The site on the target, a GrpB family protein from Shewanella sp. SR44-3, posed a problem of mixed chemistry. Greasy side chains (M78, F81, I83) sat among arginines (R84, R86, R90, R96), while a nearby helical face carried acids (D146, D153, E160) beside C149, V156 and the basic K152. A binder had to bury nonpolar surface there while matching charges of both signs. Every structure here was predicted, and every verdict on binding was computed from such structures; nothing was measured. Residues are numbered sequentially along each chain as shown, not by an antibody scheme.

Target sequence: MIVEVVPYRLEWRKDFEIEKEVLIKYLGGHISEIHHIGSTSVIGLAAKPIIDIILEVPSLIKLDSELNVFQVLGYEAMGEFGIRGRRYYRKGGGNRTHQIHAFEVGDANIDRHIAFRDYLAAHPAVRLEYQDLKIQLAKECENDIDQYCTGKDSFVKHHEAKALQWVAKV

The binder was a nanobody. Its third loop, CDR3, supplied most of the starting contacts: R97 paired with target D146, D103 with K152 and E106 with R90, while L101 lay among R112, H113, F116, V156 and E160. Framework residues Y37 and W108 packed against M78.

Starting binder, the first current lead: EVQLVESGGGLVQPGGSLRLSCTASGMIIRIDGLGWYRQAPGNQRELAATISYRGTTYYADSVKGRFTISRDKNTVYLQMNSLKPEDTAVYYCHLARMYSLGDYREYWGQGTQVTVSS

Modelled complex:
Amino acid sequence: MIVEVVPYRLEWRKDFEIEKEVLIKYLGGHISEIHHIGSTSVIGLAAKPIIDIILEVPSLIKLDSELNVFQVLGYEAMGEFGIRGRRYYRKGGGNRTHQIHAFEVGDANIDRHIAFRDYLAAHPAVRLEYQDLKIQLAKECENDIDQYCTGKDSFVKHHEAKALQWVAKV
Amino acid sequence: EVQLVESGGGLVQPGGSLRLSCTASGMIIRIDGLGWYRQAPGNQRELAATISYRGTTYYADSVKGRFTISRDKNTVYLQMNSLKPEDTAVYYCHLARMYSLGDYREYWGQGTQVTVSS
Repeated sequence: MIVEVVPYRLEWRKDFEIEKEVLIKYLGGHISEIHHIGSTSVIGLAAKPIIDIILEVPSLIKLDSELNVFQVLGYEAMGEFGIRGRRYYRKGGGNRTHQIHAFEVGDANIDRHIAFRDYLAAHPAVRLEYQDLKIQLAKECENDIDQYCTGKDSFVKHHEAKALQWVAKV
Repeated sequence: EVQLVESGGGLVQPGGSLRLSCTASGMIIRIDGLGWYRQAPGNQRELAATISYRGTTYYADSVKGRFTISRDKNTVYLQMNSLKPEDTAVYYCHLARMYSLGDYREYWGQGTQVTVSS
């Protein structure tokens, strides 16, 4: 599997807004909030060119009734996909373009993703360190996506914890 | 390197039962989720059932009450009862390994054919 990290693209914000409008149009009755998350949501941060989206929903069980809507929009529904209390949807097949993480309102995973995004946006030195790490790992992991993910996991855990502490002080 | 090997597919009459199994081999450090997905000819692949590390299950509405997913160490099972012609598909075993903030690695089996026909 090829791991590609590319320079930040202004189009990623537009790509998110386009998809947000589509999701509101067809699923709006189920959605409390939509967030752009992940590295493509942080201006100036190199990333894999995949738009990560959180859907905050009042009820995951009710969202499950809209499986056909997700399919028409081009999403493959993956269920929890290893994270309790999540519905995971992905678009683009082998050429992934969008990933949706749906959580019920109040789920701690929502706060963790948003805090990490906002922390990187507010701390340029940390953002640069993360970028350099991802670029290095993408070059070094040529045969092993597990090596890429494992290599950045400690950094992400550490700064997620700092991000949550940082948000709590504001 | 992780490999998933499915077994237990076959031809069965409507109302019949089959039990699928999938064994993960290779170096297995951590398994966060196991599941069965299916694909009928001409259709998108769809979720049938998942089971988490702690045993929490999730089922697609189309199989609820008829299918039961279970796990024993590195082996996941799908008990399929009251089979219908619309259950005809290739069934794929799936393993997910989660990292922080939604990063993941996934592994797929090669699939096993289930055919429900008179």

Trial 1 was the single swap Y99→N, in CDR3. Verdict: a much impaired binder, by prediction. Y99 had hydrogen-bonded to target D146 and packed against C149, T150 and D153. With N99 the model no longer placed the binder reliably, so no new contacts could be read. The likely reason is that a small polar amide could not replace the tyrosine's broad aromatic surface. The current lead stayed.

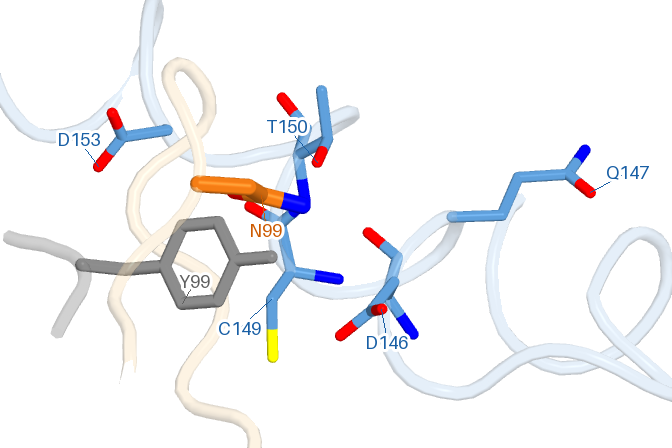
Y99→N near target residues D146, C149, T150 and D153, with the old side chain in gray, the new one in orange and the target in blue. The close-ups each come from a single predicted structure, whose polar contacts are dashed; only those that persist from model to model count as bonds in the text.

Trial 2 joined Y58→W/Y99→F/L101→I, the first in CDR2 and the others in CDR3. Re this variant: it was predicted to bind about as well as the current lead, which was kept. W58 still hydrogen-bonded to target D64, F99 still packed on D146 and C149 but lost its hydrogen bond, and I101 moved to I83, H101, F103 and H113. D103 gained a salt bridge with K48, while S100 lost its hydrogen bonds to D153. These gains and losses may have roughly cancelled.

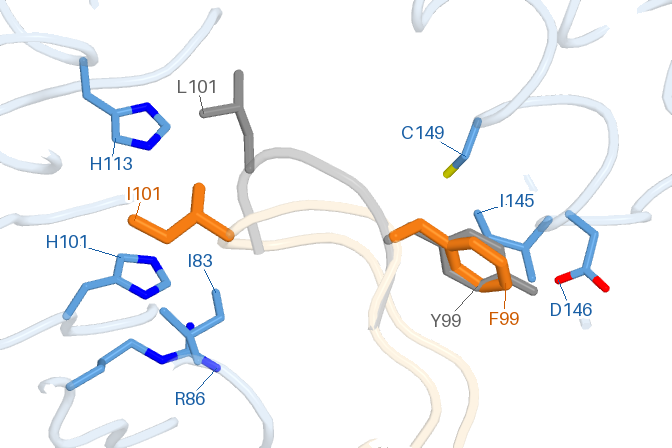
Y99→F and L101→I, with target residues I83, H101, H113, D146 and C149 among those drawn.

Trial 3 was T50→W, in CDR2. Annotation: affinity-reducing, by prediction. T50 had made only slight contact with target M78; W50 packed on E80 instead, and the neighboring Y58 lost its hydrogen bond to D64. A large, mostly nonpolar ring against a charged glutamate was probably a poor exchange for that bond. The current lead stayed.

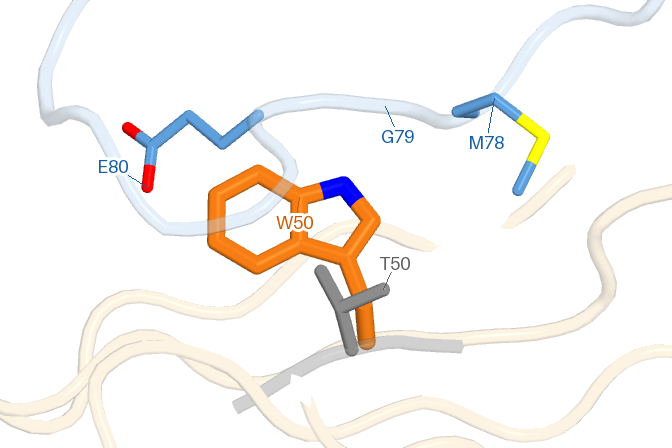
T50→W beside target residues M78, G79 and E80.

Trial 4 was D103→Y, in CDR3. The variant's affinity probably sank below that of the current lead, which was retained. D103 had formed a salt bridge with target K152. Y103 packed on K152 and V156 and hydrogen-bonded to Y130, but tyrosine carries no negative charge to pair with the lysine, which may explain the loss.

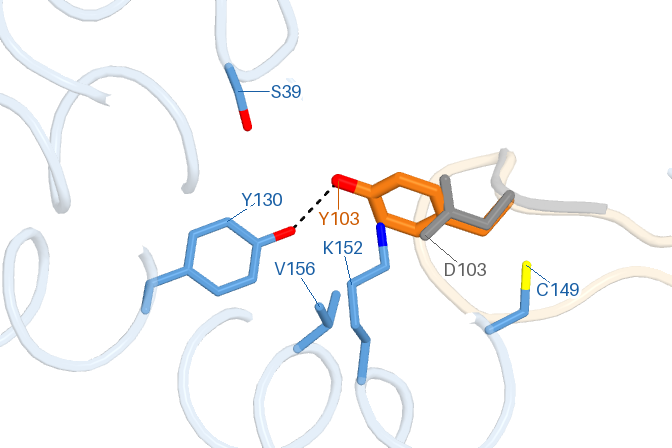
D103→Y with target residues Y130, C149, K152 and V156 in view.

Trial 5 paired D32→Q/L101→F, in CDR1 and CDR3. Binding was evaluated for the pair, which was predicted to hurt it, and the current lead stayed. Residue 32 only grazed target G82 before and after. F101 left the R112 and V156 region for I37, I54, H101, F103 and H113, while Y37 lost its hydrogen bond to the backbone of M78 and Y58 lost its bond to D64. The bulkier ring may have cost more polar contact than it repaid, though the swaps were not separated.

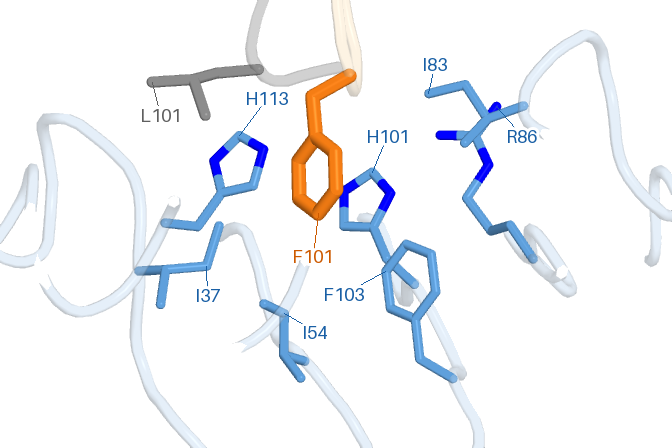
L101→F among target residues I37, I54, H101, F103 and H113.

Trial 6 was G102→S, in CDR3. Entry type: variant; predicted verdict: stabilizing for binding. It became the current lead. G102 had no side chain to offer and lay close to target I83, R86 and H113; S102 hydrogen-bonded to D52. L101 now packed on I83 and made a backbone hydrogen bond to R86, though S100 lost its bonds to D153. A small hydroxyl group facing an aspartate plausibly accounts for the gain.

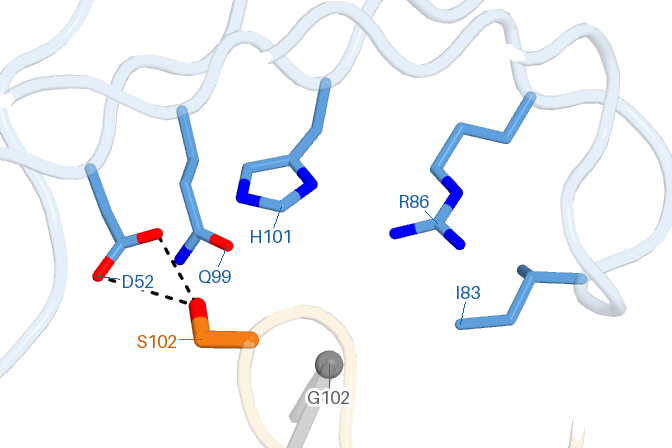
G102→S with target residues D52, I83, R86 and H101 among those shown.

Trial 7 was M98→F, in CDR3. Verdict: an impaired binder, by prediction, so the G102→S design remained the current lead. M98 had packed on target F81, G82 and I83. F98 kept the first two but lost I83, and E106 no longer packed on F81. The rigid ring probably fitted this patch less well than flexible methionine.

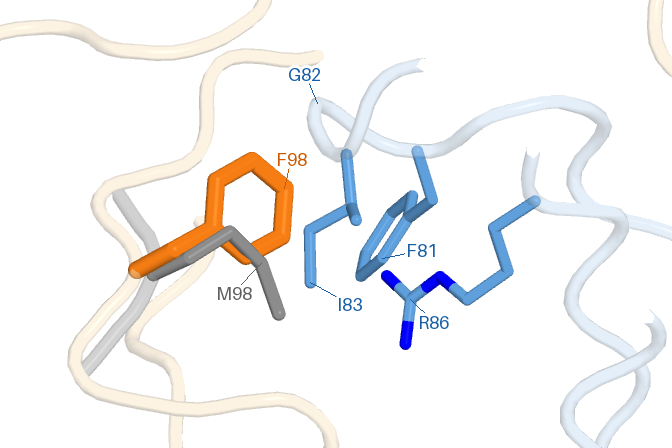
M98→F against target residues F81, G82 and I83.

Trial 8 combined Y58→N/R105→H/E106→D, one swap in CDR2 and two in CDR3. Re this variant: it was predicted to bind far more loosely than the current lead, which stayed. N58 kept only marginal contacts where Y58 had packed on target D64, G79 and R87. H105 still packed on I145 but lost the salt bridge with D146, while D106 kept its pairing with R90. Lost aromatic surface and lost charge pairing may both have contributed; the trial cannot divide the blame.

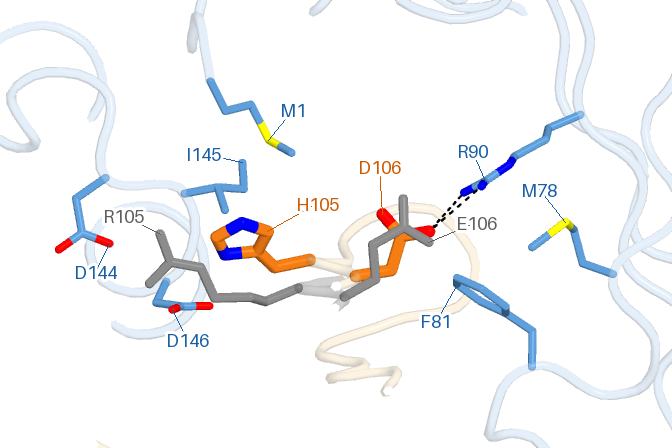
R105→H and E106→D, with target residues F81, R90, I145 and D146 among those drawn.

Trial 9 joined R54→D/A96→L, in CDR2 and CDR3. Annotation: affinity-enhancing, by prediction, and the pair was carried forward as the current lead. R54 had sat near target R84, like charge beside like; D54 formed a salt bridge with it. L96 packed on F81 as A96 had, but with a larger nonpolar side chain. Either change could have helped, and neither was tested alone.

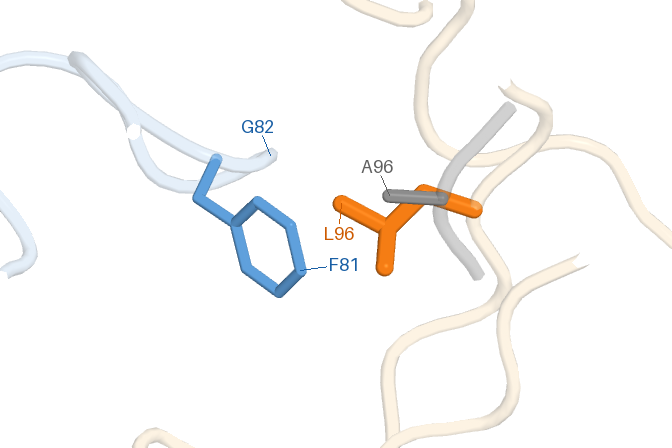
A96→L beside target residues F81 and G82.

Trial 10 paired Y99→R/D103→K, both in CDR3. The variant's affinity probably sank far below that of the current lead, which was kept. Y99 had bonded to target D146 and packed on C149; R99 only skimmed that area. D103 had bridged K48 and K152, whereas K103 put a third positive charge beside them. That repulsion is a likely part of the loss, alongside the missing aromatic ring.

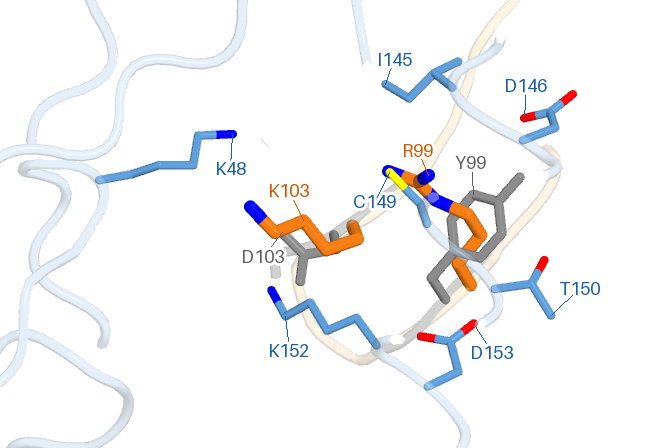
Y99→R and D103→K around target residues K48, D146, C149 and K152.

Trial 11 combined R97→L/Y99→F/L101→F, all in CDR3. Binding was evaluated for the trio, which was predicted to hurt it badly; the current lead stayed. L97 lost the salt bridge with target D146, and F99 lost its hydrogen bond to the same residue while still packing there. F101 kept its nonpolar neighbors and added I37 and I54. Extra greasy contact probably did not make up for the polar links to D146.

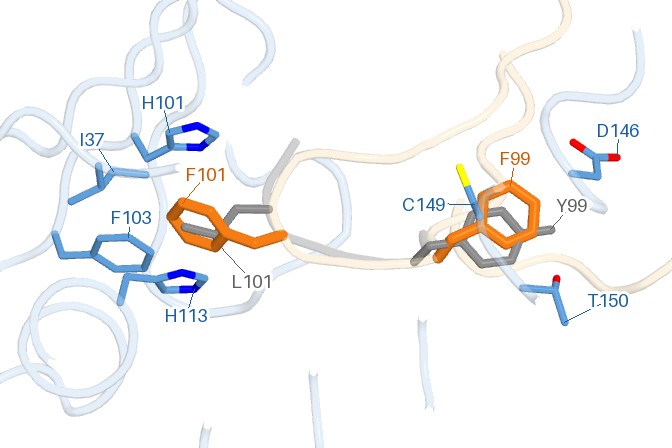
Y99→F and L101→F, with target residues I37, F103, H113, D146 and C149 among those shown.

Trial 12 joined S52→N/Y58→D/S100→R, two swaps in CDR2 and one in CDR3. Entry type: variant; predicted verdict: stabilizing for binding. All three passed into the current lead. N52, like S52, had no steady contact. D58 gave up target D64 for a hydrogen bond to the backbone of E80, despite lying near that residue's like charge. R100 formed salt bridges with D153 and E160, though close to R112. Those new charge pairs are the likeliest source of the gain, but the trio was not split.

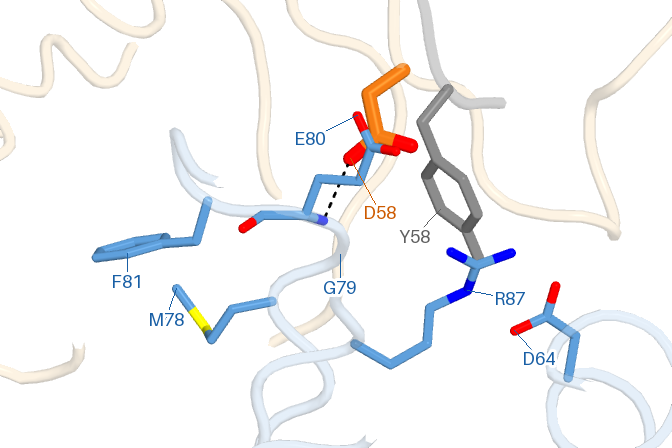
Y58→D with target residues D64, G79, E80 and R87 in view.

Trial 13 combined D54→R/L101→F/E106→A, the first in CDR2 and the others in CDR3. Verdict: a much impaired binder, by prediction, and the current lead stayed. L101 had packed on target H101, F103 and H113, and E106 had paired with R90. The variant's placement was too uncertain to read contacts. Alanine's inability to pair with R90 may have contributed, but the fault cannot be assigned to one swap.

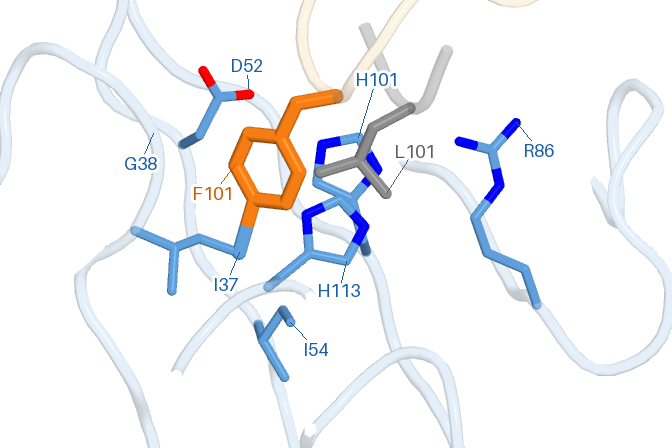
L101→F near target residues I37, I54, R86, H101 and H113.

Trial 14 paired T56→S/D58→Y, both in CDR2. Re this variant: it was predicted to bind about as well as the current lead, which was kept. S56 packed on target R84 just as T56 had. Y58 regained its hydrogen bond to D64 and its packing on G79 and R87, while framework Q44 lost contacts with Q71, G74 and Y75. The exchange looked roughly even.

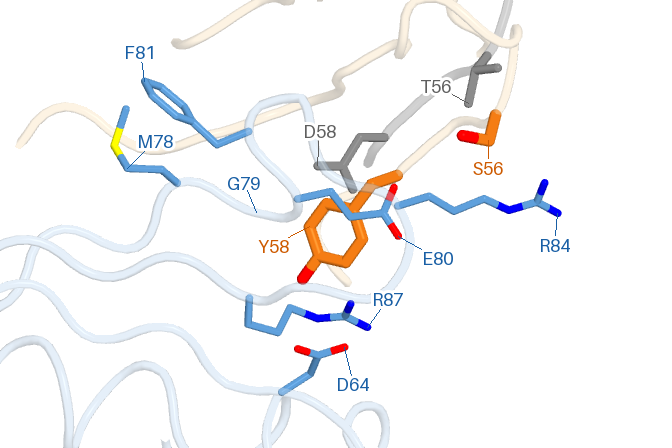
T56→S and D58→Y with target residues D64, E80, R84 and R87 among those drawn.

Trial 15 combined D32→E/Y99→L/Y104→W, in CDR1 and CDR3. Annotation: strongly affinity-reducing, by prediction, so the current lead stood. Y99 had bonded to target D146, and Y104 had packed on F81 and Y88 while hydrogen-bonding to Y88, R90 and R96. No dependable placement remained to show what replaced these contacts. Leucine cannot form the side-chain hydrogen bond that Y99 made, a plausible part of the loss.

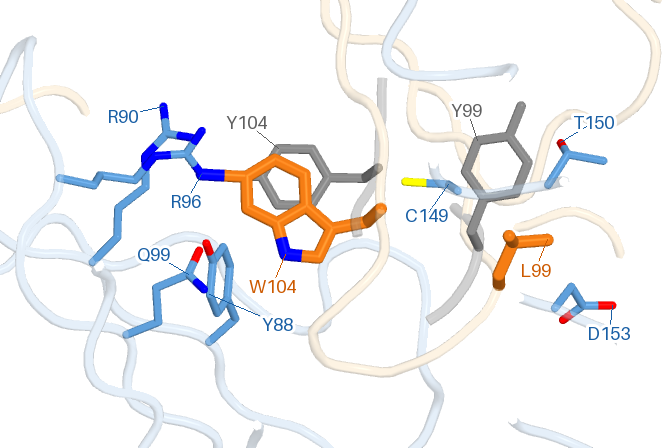
Y99→L and Y104→W near target residues Y88, R90, R96, C149 and D153.

The overall best was therefore the design from trial 12, carrying S52→N, R54→D, Y58→D, A96→L, S100→R and G102→S. It was predicted to bind far better than the starting nanobody.

Final binder: EVQLVESGGGLVQPGGSLRLSCTASGMIIRIDGLGWYRQAPGNQRELAATINYDGTTDYADSVKGRFTISRDKNTVYLQMNSLKPEDTAVYYCHLLRMYRLSDYREYWGQGTQVTVSS

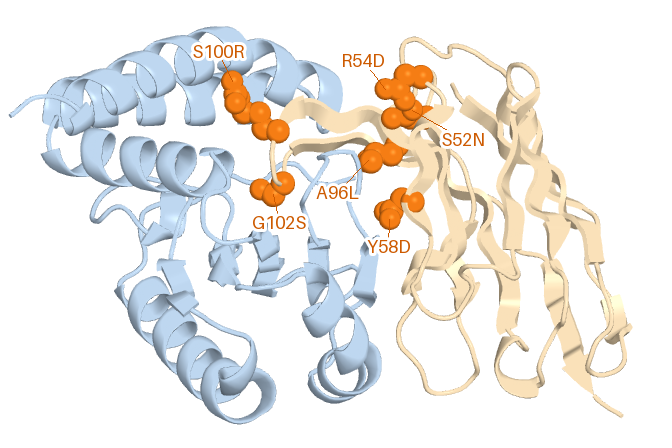
The whole final complex, with the target in pale blue, the binder in pale orange and the side chains that differ from the start as orange spheres.

The predictions favored a CDR3 that matched the target's charges around a nonpolar core. At position 99 they favored tyrosine, which both packed and hydrogen-bonded beside target D146 and C149; asparagine failed alone, arginine and leucine failed in combinations, and phenylalanine held level in one combination but not in another. Position 103 called for an acid facing K48 and K152, and serine at 102 suited D52. Arginine at 97 and 100 matched the acids D146, D153 and E160, though neither position was tested alone. Position 101 wanted a medium-sized nonpolar side chain: leucine served throughout and isoleucine was tolerated in company, while every combination containing phenylalanine lost. Methionine at 98 was favored over phenylalanine, and leucine at 96 came with a gain it shared with D54. In CDR2, position 58 accepted tyrosine or aspartate, and tryptophan at 50 was best avoided. Above all, the predictions warned against placing lysine near K48 and K152, or giving up the polar partners of D146 for more grease.